The target is an alpha/beta fold hydrolase from Streptosporangiales.

Target sequence: MAPHDLTIDDRPVRLAVRDHGGHGTPVLLLHGLGGTLLHWDAVAPLLTGAHRVVAMDLRGHGLSGDGPWEWDAVLDDVQAVIDHLDLDAPLMVGHSLGGMLTVRWALRHPDGPGIVNLDGLRSAETAPRHYAGIGQDDLGALLGR

Starting minibinder sequence: MKKEMFINVTFYPKNGKEKEFEKLIEKIAVGMAQQETKTKGKPELEIKRKSRHSLEIPIYAER

Folding the sequences together gives this model.
């Protein structure tokens, strides 16, 4: 089944989304720094037999719009995708930077179905320390990691 | 050429759904290895449980 691409435009930062389809508990896939939703193209088909699978471009990446990087703003972007596609209680799966987002998402939504953090930092306490010396405009330094 | 990858996973399943999350994680790891090598071959992988909420997955793939 071919994925369906869409853009959520009615907001300050437009969001590009790839809906891979499938049935079952939704899974939202979050790429890492310097990546795009294309990171998941080999992964998503393996999951659609048991899940509704959606990938998104984070702000400042791929075909999504630009905006200041603030954790709460990025989490609001994630919520906008969930709301637009009417995803019911999605599992959050993220790689690297996206993995750190799943942890922060879980702190906002403790009753959710769960998260999977792939190669990201484990906790909000750890994550602030790792990012404390990196300014909002310092995404290039993170790409080198 | 052979590649060795490592994926460190932290996961928080709801209501003791640990096995369902491990199946999901294995499929993700297979797909990530296929993406990295640009092949559809099944990689050799091993799931090593490090704790109740963490796994280490060494992946060995041709290319």
């Amino acid at each position: 089944m071919a994925p369906h691409d869409l853009t959520i435009d009615d907001r300050p930062v437009r969001l590009a989304v790839r809906d891979h389809g499938g049935h079952g508990t939704p899974v939202l896939l979050l790429h890492g720094l310097g990546g795009t939703l294309l990171h998941w193209d080999a992964v998503a088909p393996l999951l659609t037999g048991a899940h509704r699978v959606v990938a998104m471009d984070l702000r400042g990446h791929g075909l999504s719009g630009d905006g200041p990087w603030e954790w709460d703003a990025v989490l609001d972007d994630v919520q906008a995708v969930i709301d637009h596609l009417d995803l019911d209680a999605p599992l959050m799966v993220g790689h690297s930077l996206g993995g750190m987002l799943t942890v922060r998402w879980a702190l906002r939504h403790p009753d959710g179905p769960g998260i999977v953090n792939l190669d990201g930092l484990r906790s909000a306490e750890t994550a602030p320390r790792h990012y404390a010396g990196i300014g909002q405009d310092d995404l290039g330094a993170l790409l080198g990691r | 050429m052979k590649k060795e990858m490592f994926i460190n996973v932290t996961f928080y399943p709801k209501n003791g759904k640990e096995k369902e999350f491990e199946k999901l994680i294995e499929k993700i790891a297979v797909g990530m290895a296929q993406q990295e090598t640009k092949t559809k071959g099944k990689p050799e992988l091993e799931i090593k449980r490090k704790s109740r909420h963490s796994l280490e997955i060494p992946i060995y793939a041709e290319r």

Nothing here was measured; all structures and binding effects are computational predictions.

## Mutant 1: K27F/I28W/Q34W/Q35H

These edits lay in the binder's first helix. Lys27 rested on target Leu46 and Leu47, and Ile28 on target Val43, Leu47, Val93 and Leu118. Gln34 grazed the target, while Gln35 hydrogen-bonded to its Ala42 backbone.

For this mutant, predicted affinity declined sharply, and the starting sequence remained the working design. No reliable complex emerged. Tryptophan may have been too large for Ile28's hydrophobic site, though no edit was tested separately.

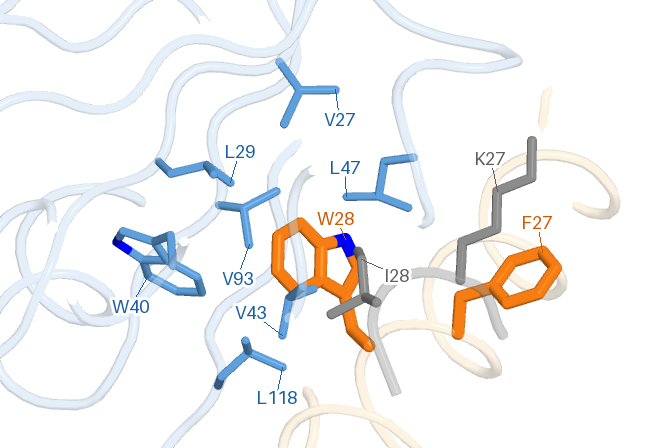
I28W and K27F near target Val43, Leu47, Val93 and Leu118, with old side chains gray, new ones orange and target residues blue. Dashes in these pictures mark polar contacts in a single prediction; only those that persist from model to model count as bonds in the text.

## Mutant 2: F6M/K27L/G31I/Q35N

Phe6, on the binder's first strand, brushed target Asp119. Gly31 lay close to Ala42, Val43 and Leu46 of the target helix that binder Lys27 and Gln35 also touched.

With these edits, computed affinity fell steeply, and the binder could not be placed with confidence. Glycine lets helices approach closely, so a branched isoleucine may have wedged them apart.

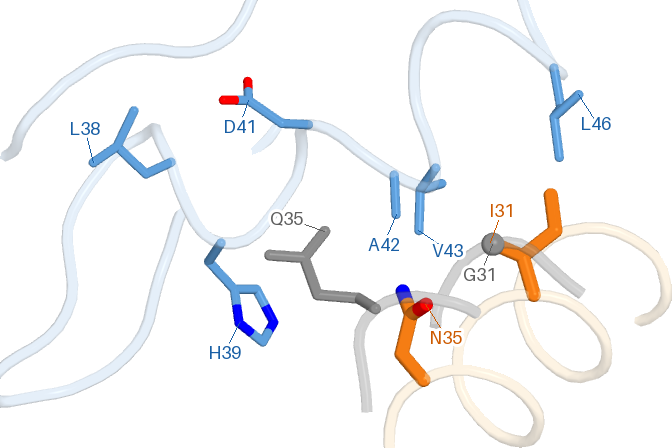
G31I and Q35N beside target Ala42, Val43 and Leu46.

## Mutant 3: F6L/I7L/G31K/Q35E

Phe6, Gly31 and Gln35 were edited again, along with Ile7, a strand residue lying against target Leu118.

Against the working design, this mutant was predicted to lose on binding. The binder shifted, with Leu6 and Leu7 reaching target Leu121 and Lys31 pressing against the target helix. Ile28 lost target Val93 and Leu118, and Asn8 lost a hydrogen bond to target Asp119. Making room for lysine plausibly cost more than the new contacts repaid.

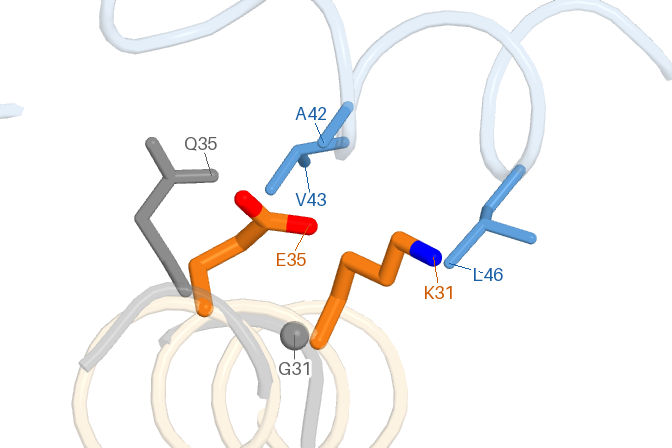
G31K and Q35E with target Ala42, Val43 and Leu46, the old binder overlaid on the new pose.

## Mutant 4: S54E

Ser54, on the binder's third strand, made only glancing contact with target Arg122.

According to the prediction, S54E bound about as well as the working design, and it was not kept. Glutamate can pair with arginine, but here Glu54 found no lasting partner. Hydrogen bonds gained by binder Thr10 and Gln35 brought no evident benefit.

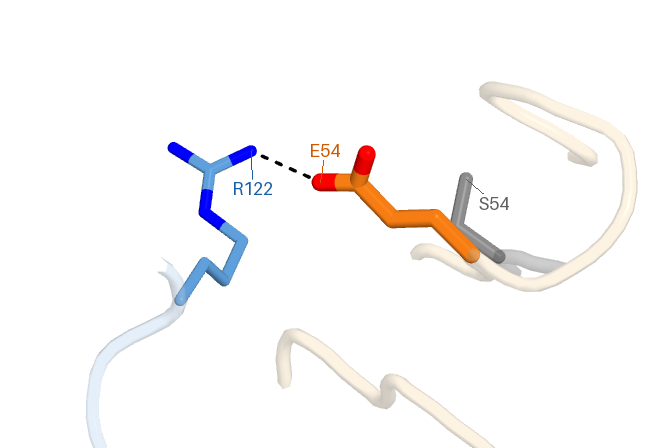
S54E beside target Arg122.

## Mutant 5: I25V

Ile25, in the binder helix, sat against Val116 on a target strand.

Relative to the working design, I25V was predicted to be detrimental to binding. Val25 still touched target Val116, while binder Gln35 moved its hydrogen bond from target Ala42 to His39. Valine is one carbon smaller and probably filled the space less well. Because this edit came alone, the loss could be assigned to it.

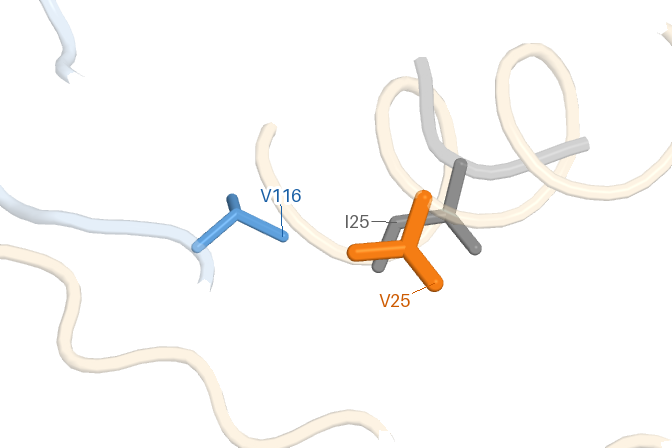
I25V beside target Val116.

## Mutant 6: F11N/Y12H/F21A/Q35E

Besides Gln35, three aromatic residues changed. On the first strand, Phe11 touched target Val116 and Tyr12 paired with target Ile115. From the helix, Phe21 covered target Leu91, Gly114 and Val116.

The computed consequence was weaker binding. In a shifted pose, His12 kept the backbone pairing, but Asn11 and Glu35 hardly reached the target and Ala21 had no stable contact. Removing both phenylalanine rings probably hollowed out the hydrophobic interface.

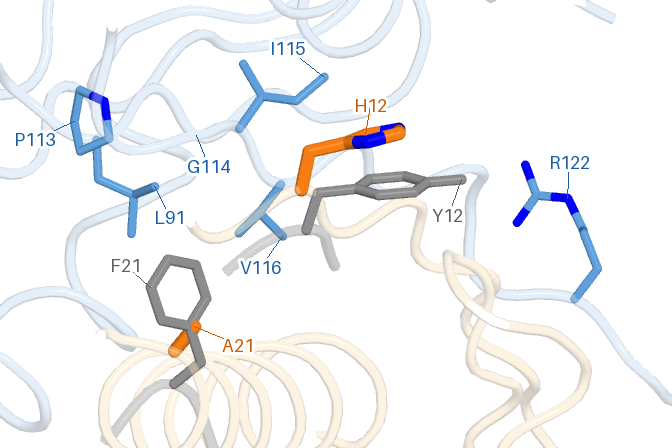
Y12H and F21A with target Leu91, Gly114, Ile115 and Val116.

## Mutant 7: F11N/K27N/G31K/Q34T

This mutant replaced Phe11, the partner of target Val116, together with Lys27, Gly31 and Gln34, which all faced target Leu46.

For this combination, predicted affinity dropped greatly, and no dependable pose was found. Lost nonpolar surface at positions 11 and 27 may have compounded crowding at 31.

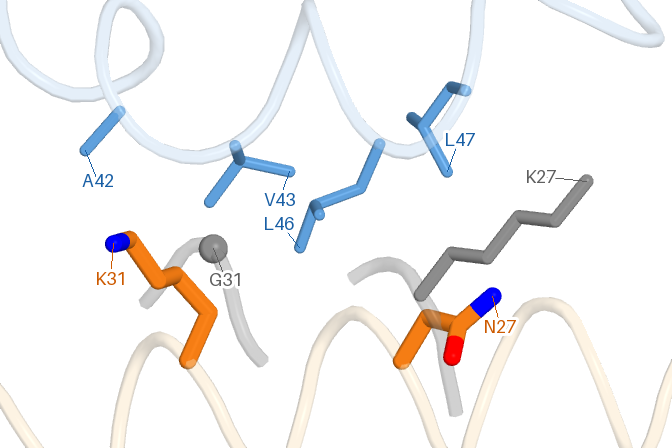
G31K and K27N near target Ala42, Val43, Leu46 and Leu47.

## Mutant 8: K14A

Lys14, in the loop after the binder's first strand, leaned on target Pro113.

Through K14A, modelled affinity rose, and the mutant became the working design. Ala14 kept that contact and added a backbone-to-backbone hydrogen bond with the same proline. The small side chain may have let the loop settle closer, extending the pairing along the strand. A side-chain edit can thus act through the main chain.

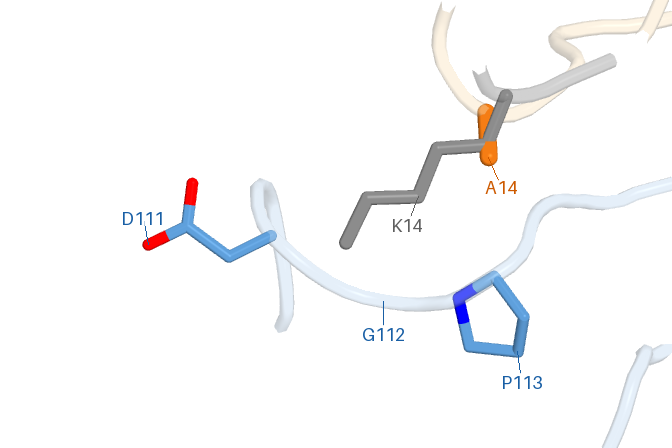
K14A beside target Asp111, Gly112 and Pro113.

## Mutant 9: F6T/T10E/Q35E/S54E

Thr10 paired through its backbone with target Asn117. Phe6 skimmed target Asp119, Gln35 bonded to the backbone of target Leu38 and Ala42, and Ser54 had no regular partner.

Against the working design, this mutant won on predicted binding, and all four edits were carried forward. Glu10 kept the pairing, added a hydrogen bond to target Asn117 and lay against target Arg122. Binder His53 also gained a bond to the backbone of target Arg145. Thr6, Glu35 and Glu54 touched little or nothing, so T10E seemed the likeliest contributor, although it was never isolated.

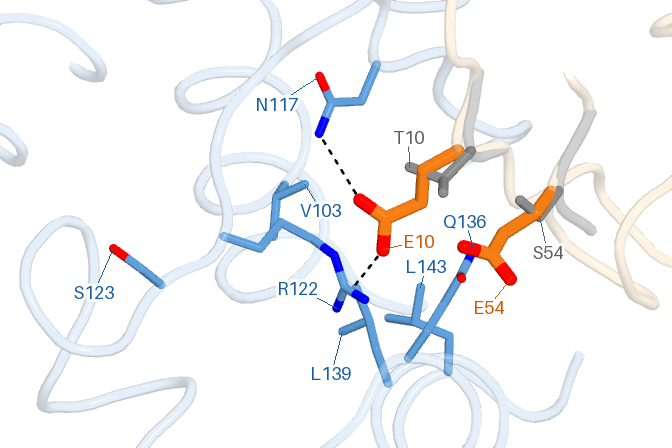
T10E and S54E with target Asn117, Arg122 and Ser123.

## Mutant 10: F11Y/K27I/G31L/E36H

Phe11 still met target Val116, while Lys27 and Gly31 faced the target helix around Leu46. Glu36, farther along the binder helix, made no lasting contact.

The prediction had this mutant binding far worse than the working design, with no trustworthy pose. Leucine at 31 may have obstructed the helices, and tyrosine may have brought a hydroxyl into a nonpolar site.

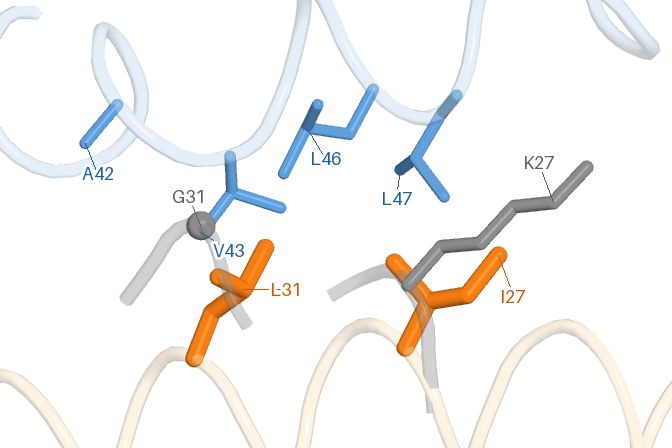
G31L and K27I beside target Ala42, Val43, Leu46 and Leu47.

## Mutant 11: Y12E/K27N/G31V/R52E

Tyr12 now touched target Ile115, Leu139 and Gly140 and bonded to target Arg145, which binder loop residue Arg52 grazed. Lys27 and Gly31 lay along the target helix.

These edits were predicted to be highly detrimental to binding. Glu12 retained only target Ile115, Glu52 was disengaged, and Asn27 scarcely reached the target leucines. Val31 packed against the target helix, but Ile28 lost target Val93 and Val30 lost target Leu46. As in mutant 3, filling position 31 seemed to loosen its neighbours.

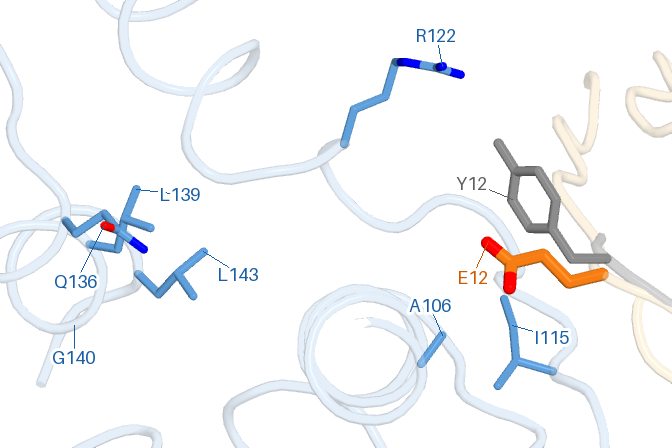
Y12E with target Ile115, Leu139 and Gly140.

## Mutant 12: E10D/I28R/E35D/E36Y

Glu10 engaged target Asn117 and Arg122, and Ile28 filled its hydrophobic site. Glu35 and Glu36 had little or no contact.

The result was much weaker computed binding. The binder shifted, Arg28 touched target Trp40 while giving up target Leu47 and Val93, and Ala14 lost its backbone bond. Asp10 still bonded to target Asn117. A long, charged side chain in a nonpolar site was the most plausible cause.

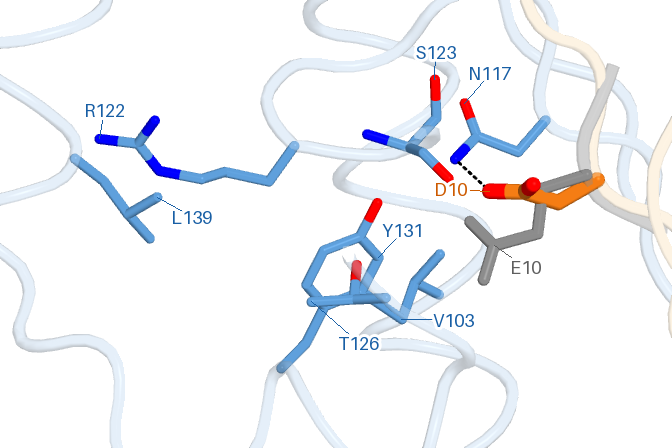
E10D near target Asn117, Arg122 and Ser123.

## Mutant 13: E10D/L24V/S51N/E54Q

Glu10 was shortened again, along with helix residue Leu24, which touched target Leu47. Ser51 and Glu54, on the second and third strands, had no stable partners.

For this mutant, predicted affinity held roughly steady, and the working design stayed unchanged. Asp10 formed a salt bridge with target Arg122 but kept only its backbone bond to target Asn117. Val24 met target His51 instead of Leu47. Aspartate thus appeared tolerable at 10, strengthening the suspicion of I28R in mutant 12.

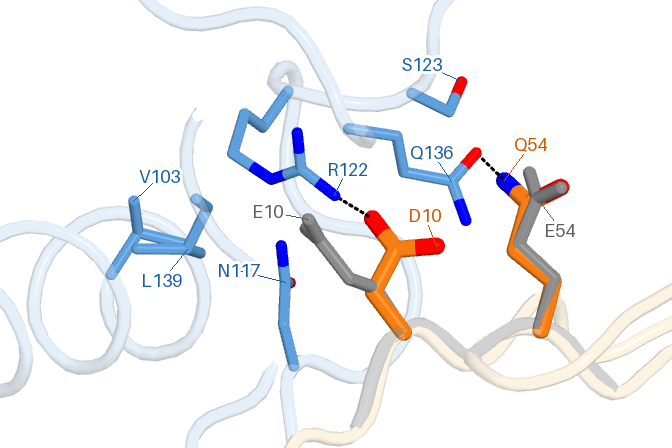
E10D and E54Q with target Asn117, Arg122 and Gln136.

## Mutant 14: I7R/F21I/L24K/G31M

Phe21 spread over target Leu91, Gly114, Ile115 and Val116, and Leu24 met target Leu47. Ile7 and Gly31 made only light contacts.

Once these edits were made, modelled affinity fell drastically, and the binder's placement was uncertain. A lost ring, new charges near hydrophobic residues and bulk at 31 could each have contributed.

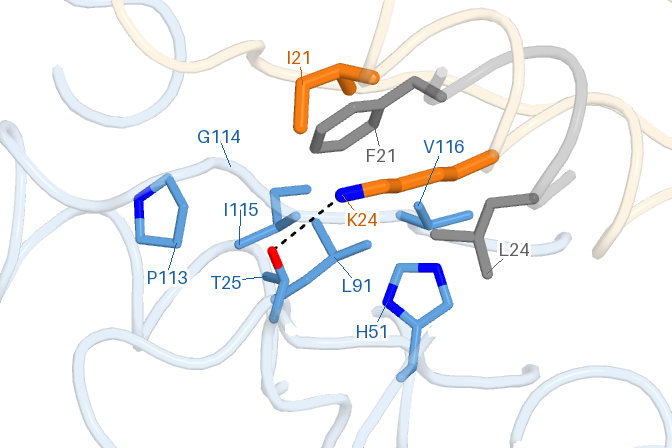
F21I and L24K near target His51, Leu91 and Val116.

## Mutant 15: N8D/A14G/I28L/E54P

Asn8 and Ala14 made backbone bonds with target Asp119 and Pro113, respectively, at opposite ends of the strand pairing. Ile28 occupied its hydrophobic site, and Glu54 had no steady partner.

Against the working design, this mutant lost heavily on predicted binding, and no credible pose remained. Proline can disrupt a strand, glycine loosens a loop, and leucine branches differently from isoleucine. Either the binder's fold or its fit may have suffered.

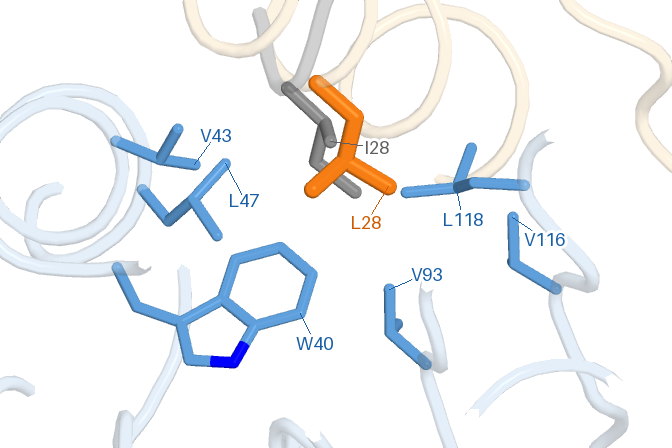
I28L among target Val43, Leu47, Val93 and Leu118.

## Mutant 16: Y12H/N15P/K17R/H53N

Tyr12, besides pairing with target Ile115, touched the target's C-terminal stretch. So did the binder's loops, Asn15 at target Gly144 and His53 at target Gly140 and Arg145. Lys17 had no lasting contact.

According to the prediction, this mutant bound better than the working design, which it replaced. Those C-terminal contacts disappeared, as did that of Met32 with target His95, but His12 still held target Ile115. Arg17 and Phe21 gained target Pro113, while Glu20 bonded to target Thr25 and touched target His51. Proline may have stiffened the loop in a useful shape, though the credit belonged to the edits as a group.

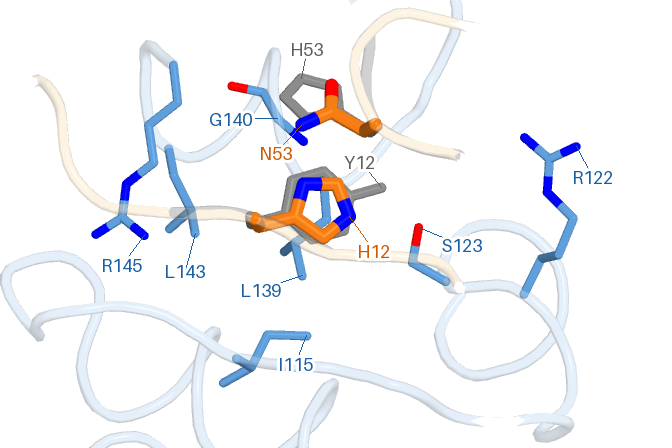
Y12H and H53N with target Ile115, Gly140 and Arg145.

## Mutant 17: L24M/K27R/E35D/E54G

Leu24 and Lys27 shared target Leu47, and Glu35 brushed target Ala42. Glu54 now formed a salt bridge with target Arg122.

Relative to the working design, these edits were predicted to harm binding severely. Met24 moved to target Leu91 and Val93, Arg27 kept lysine's contacts, and Asp35 rested on target Ala42. The salt bridge vanished, as did Glu20's bond to target Thr25. These polar losses may have mattered, and glycine may also have destabilized the third strand.

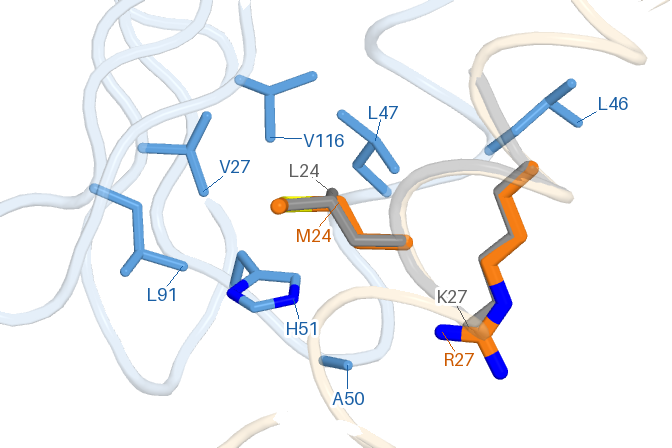
L24M and K27R near target Leu46, Leu47 and Leu91.

## Mutant 18: F11L/R17N/E20Y/E54K

Phe11 touched target Val116, Arg17 lay on target Pro113, Glu20 bonded to target Thr25, and Glu54 paired with target Arg122.

The predicted consequence was far poorer binding. Leu11 and Asn17 made only faint contacts, Tyr20 bonded to target His51 instead, and Lys54 placed a positive charge beside target Arg122. Repulsion and thinner packing probably acted together.

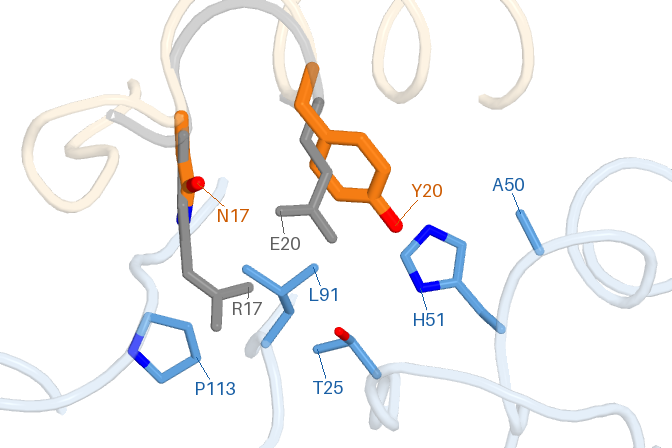
E20Y and R17N with target Thr25, His51 and Pro113.

## What this target wants

The best design was mutant 16, which carried F6T/T10E/Y12H/K14A/N15P/K17R/Q35E/H53N/S54E relative to the start. It was predicted to bind far better than the starting design, with a confidently modelled interface.

Final sequence: MKKEMTINVEFHPAPGREKEFEKLIEKIAVGMAQEETKTKGKPELEIKRKSRNELEIPIYAER

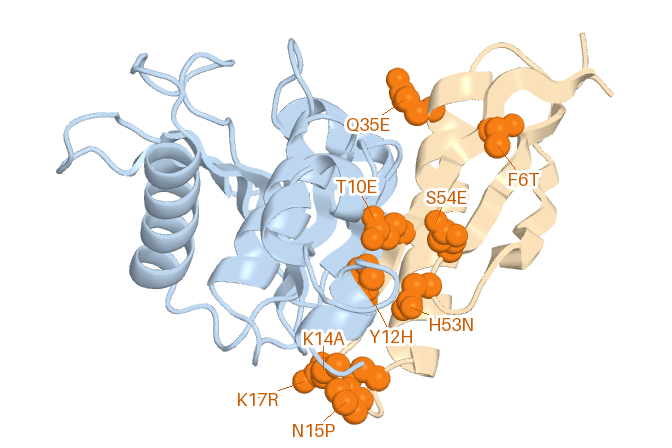
The final complex, with the target pale blue, the binder pale orange and side chains that differ from the start as orange spheres.

The predictions favored backbone pairing from binder positions 8, 10, 12 and 14 to target Asp119, Asn117, Ile115 and Pro113, respectively. Alanine at 14 was the only gain shown by a single edit. Beside this pairing, they favored hydrophobic side chains: binder Val9 on target Leu118, binder Phe11, Phe21 and Ile25 around target Val116, and binder Ile28 between the target's helix and sheet. Binder Leu24, Lys27 and Val30 covered the patch formed by target Leu46 and Leu47, with Gly31 apparently leaving room for close approach.

At the rim, the predictions favored acidic residues at binder 10 and 54 near target Arg122, although S54E alone was neutral. Binder Glu20 supplied a hydrogen bond to target Thr25, and binder Arg17 a long side chain against target Pro113.

They disfavored shortening Ile25 to valine, and every mutant that added a side chain at 31 or replaced Phe11, Phe21, Lys27 or Ile28. Lysine, glycine and proline at 54 also appeared only in large predicted losses. Apart from I25V, these warnings came from combined edits, so each remains an inference about its position.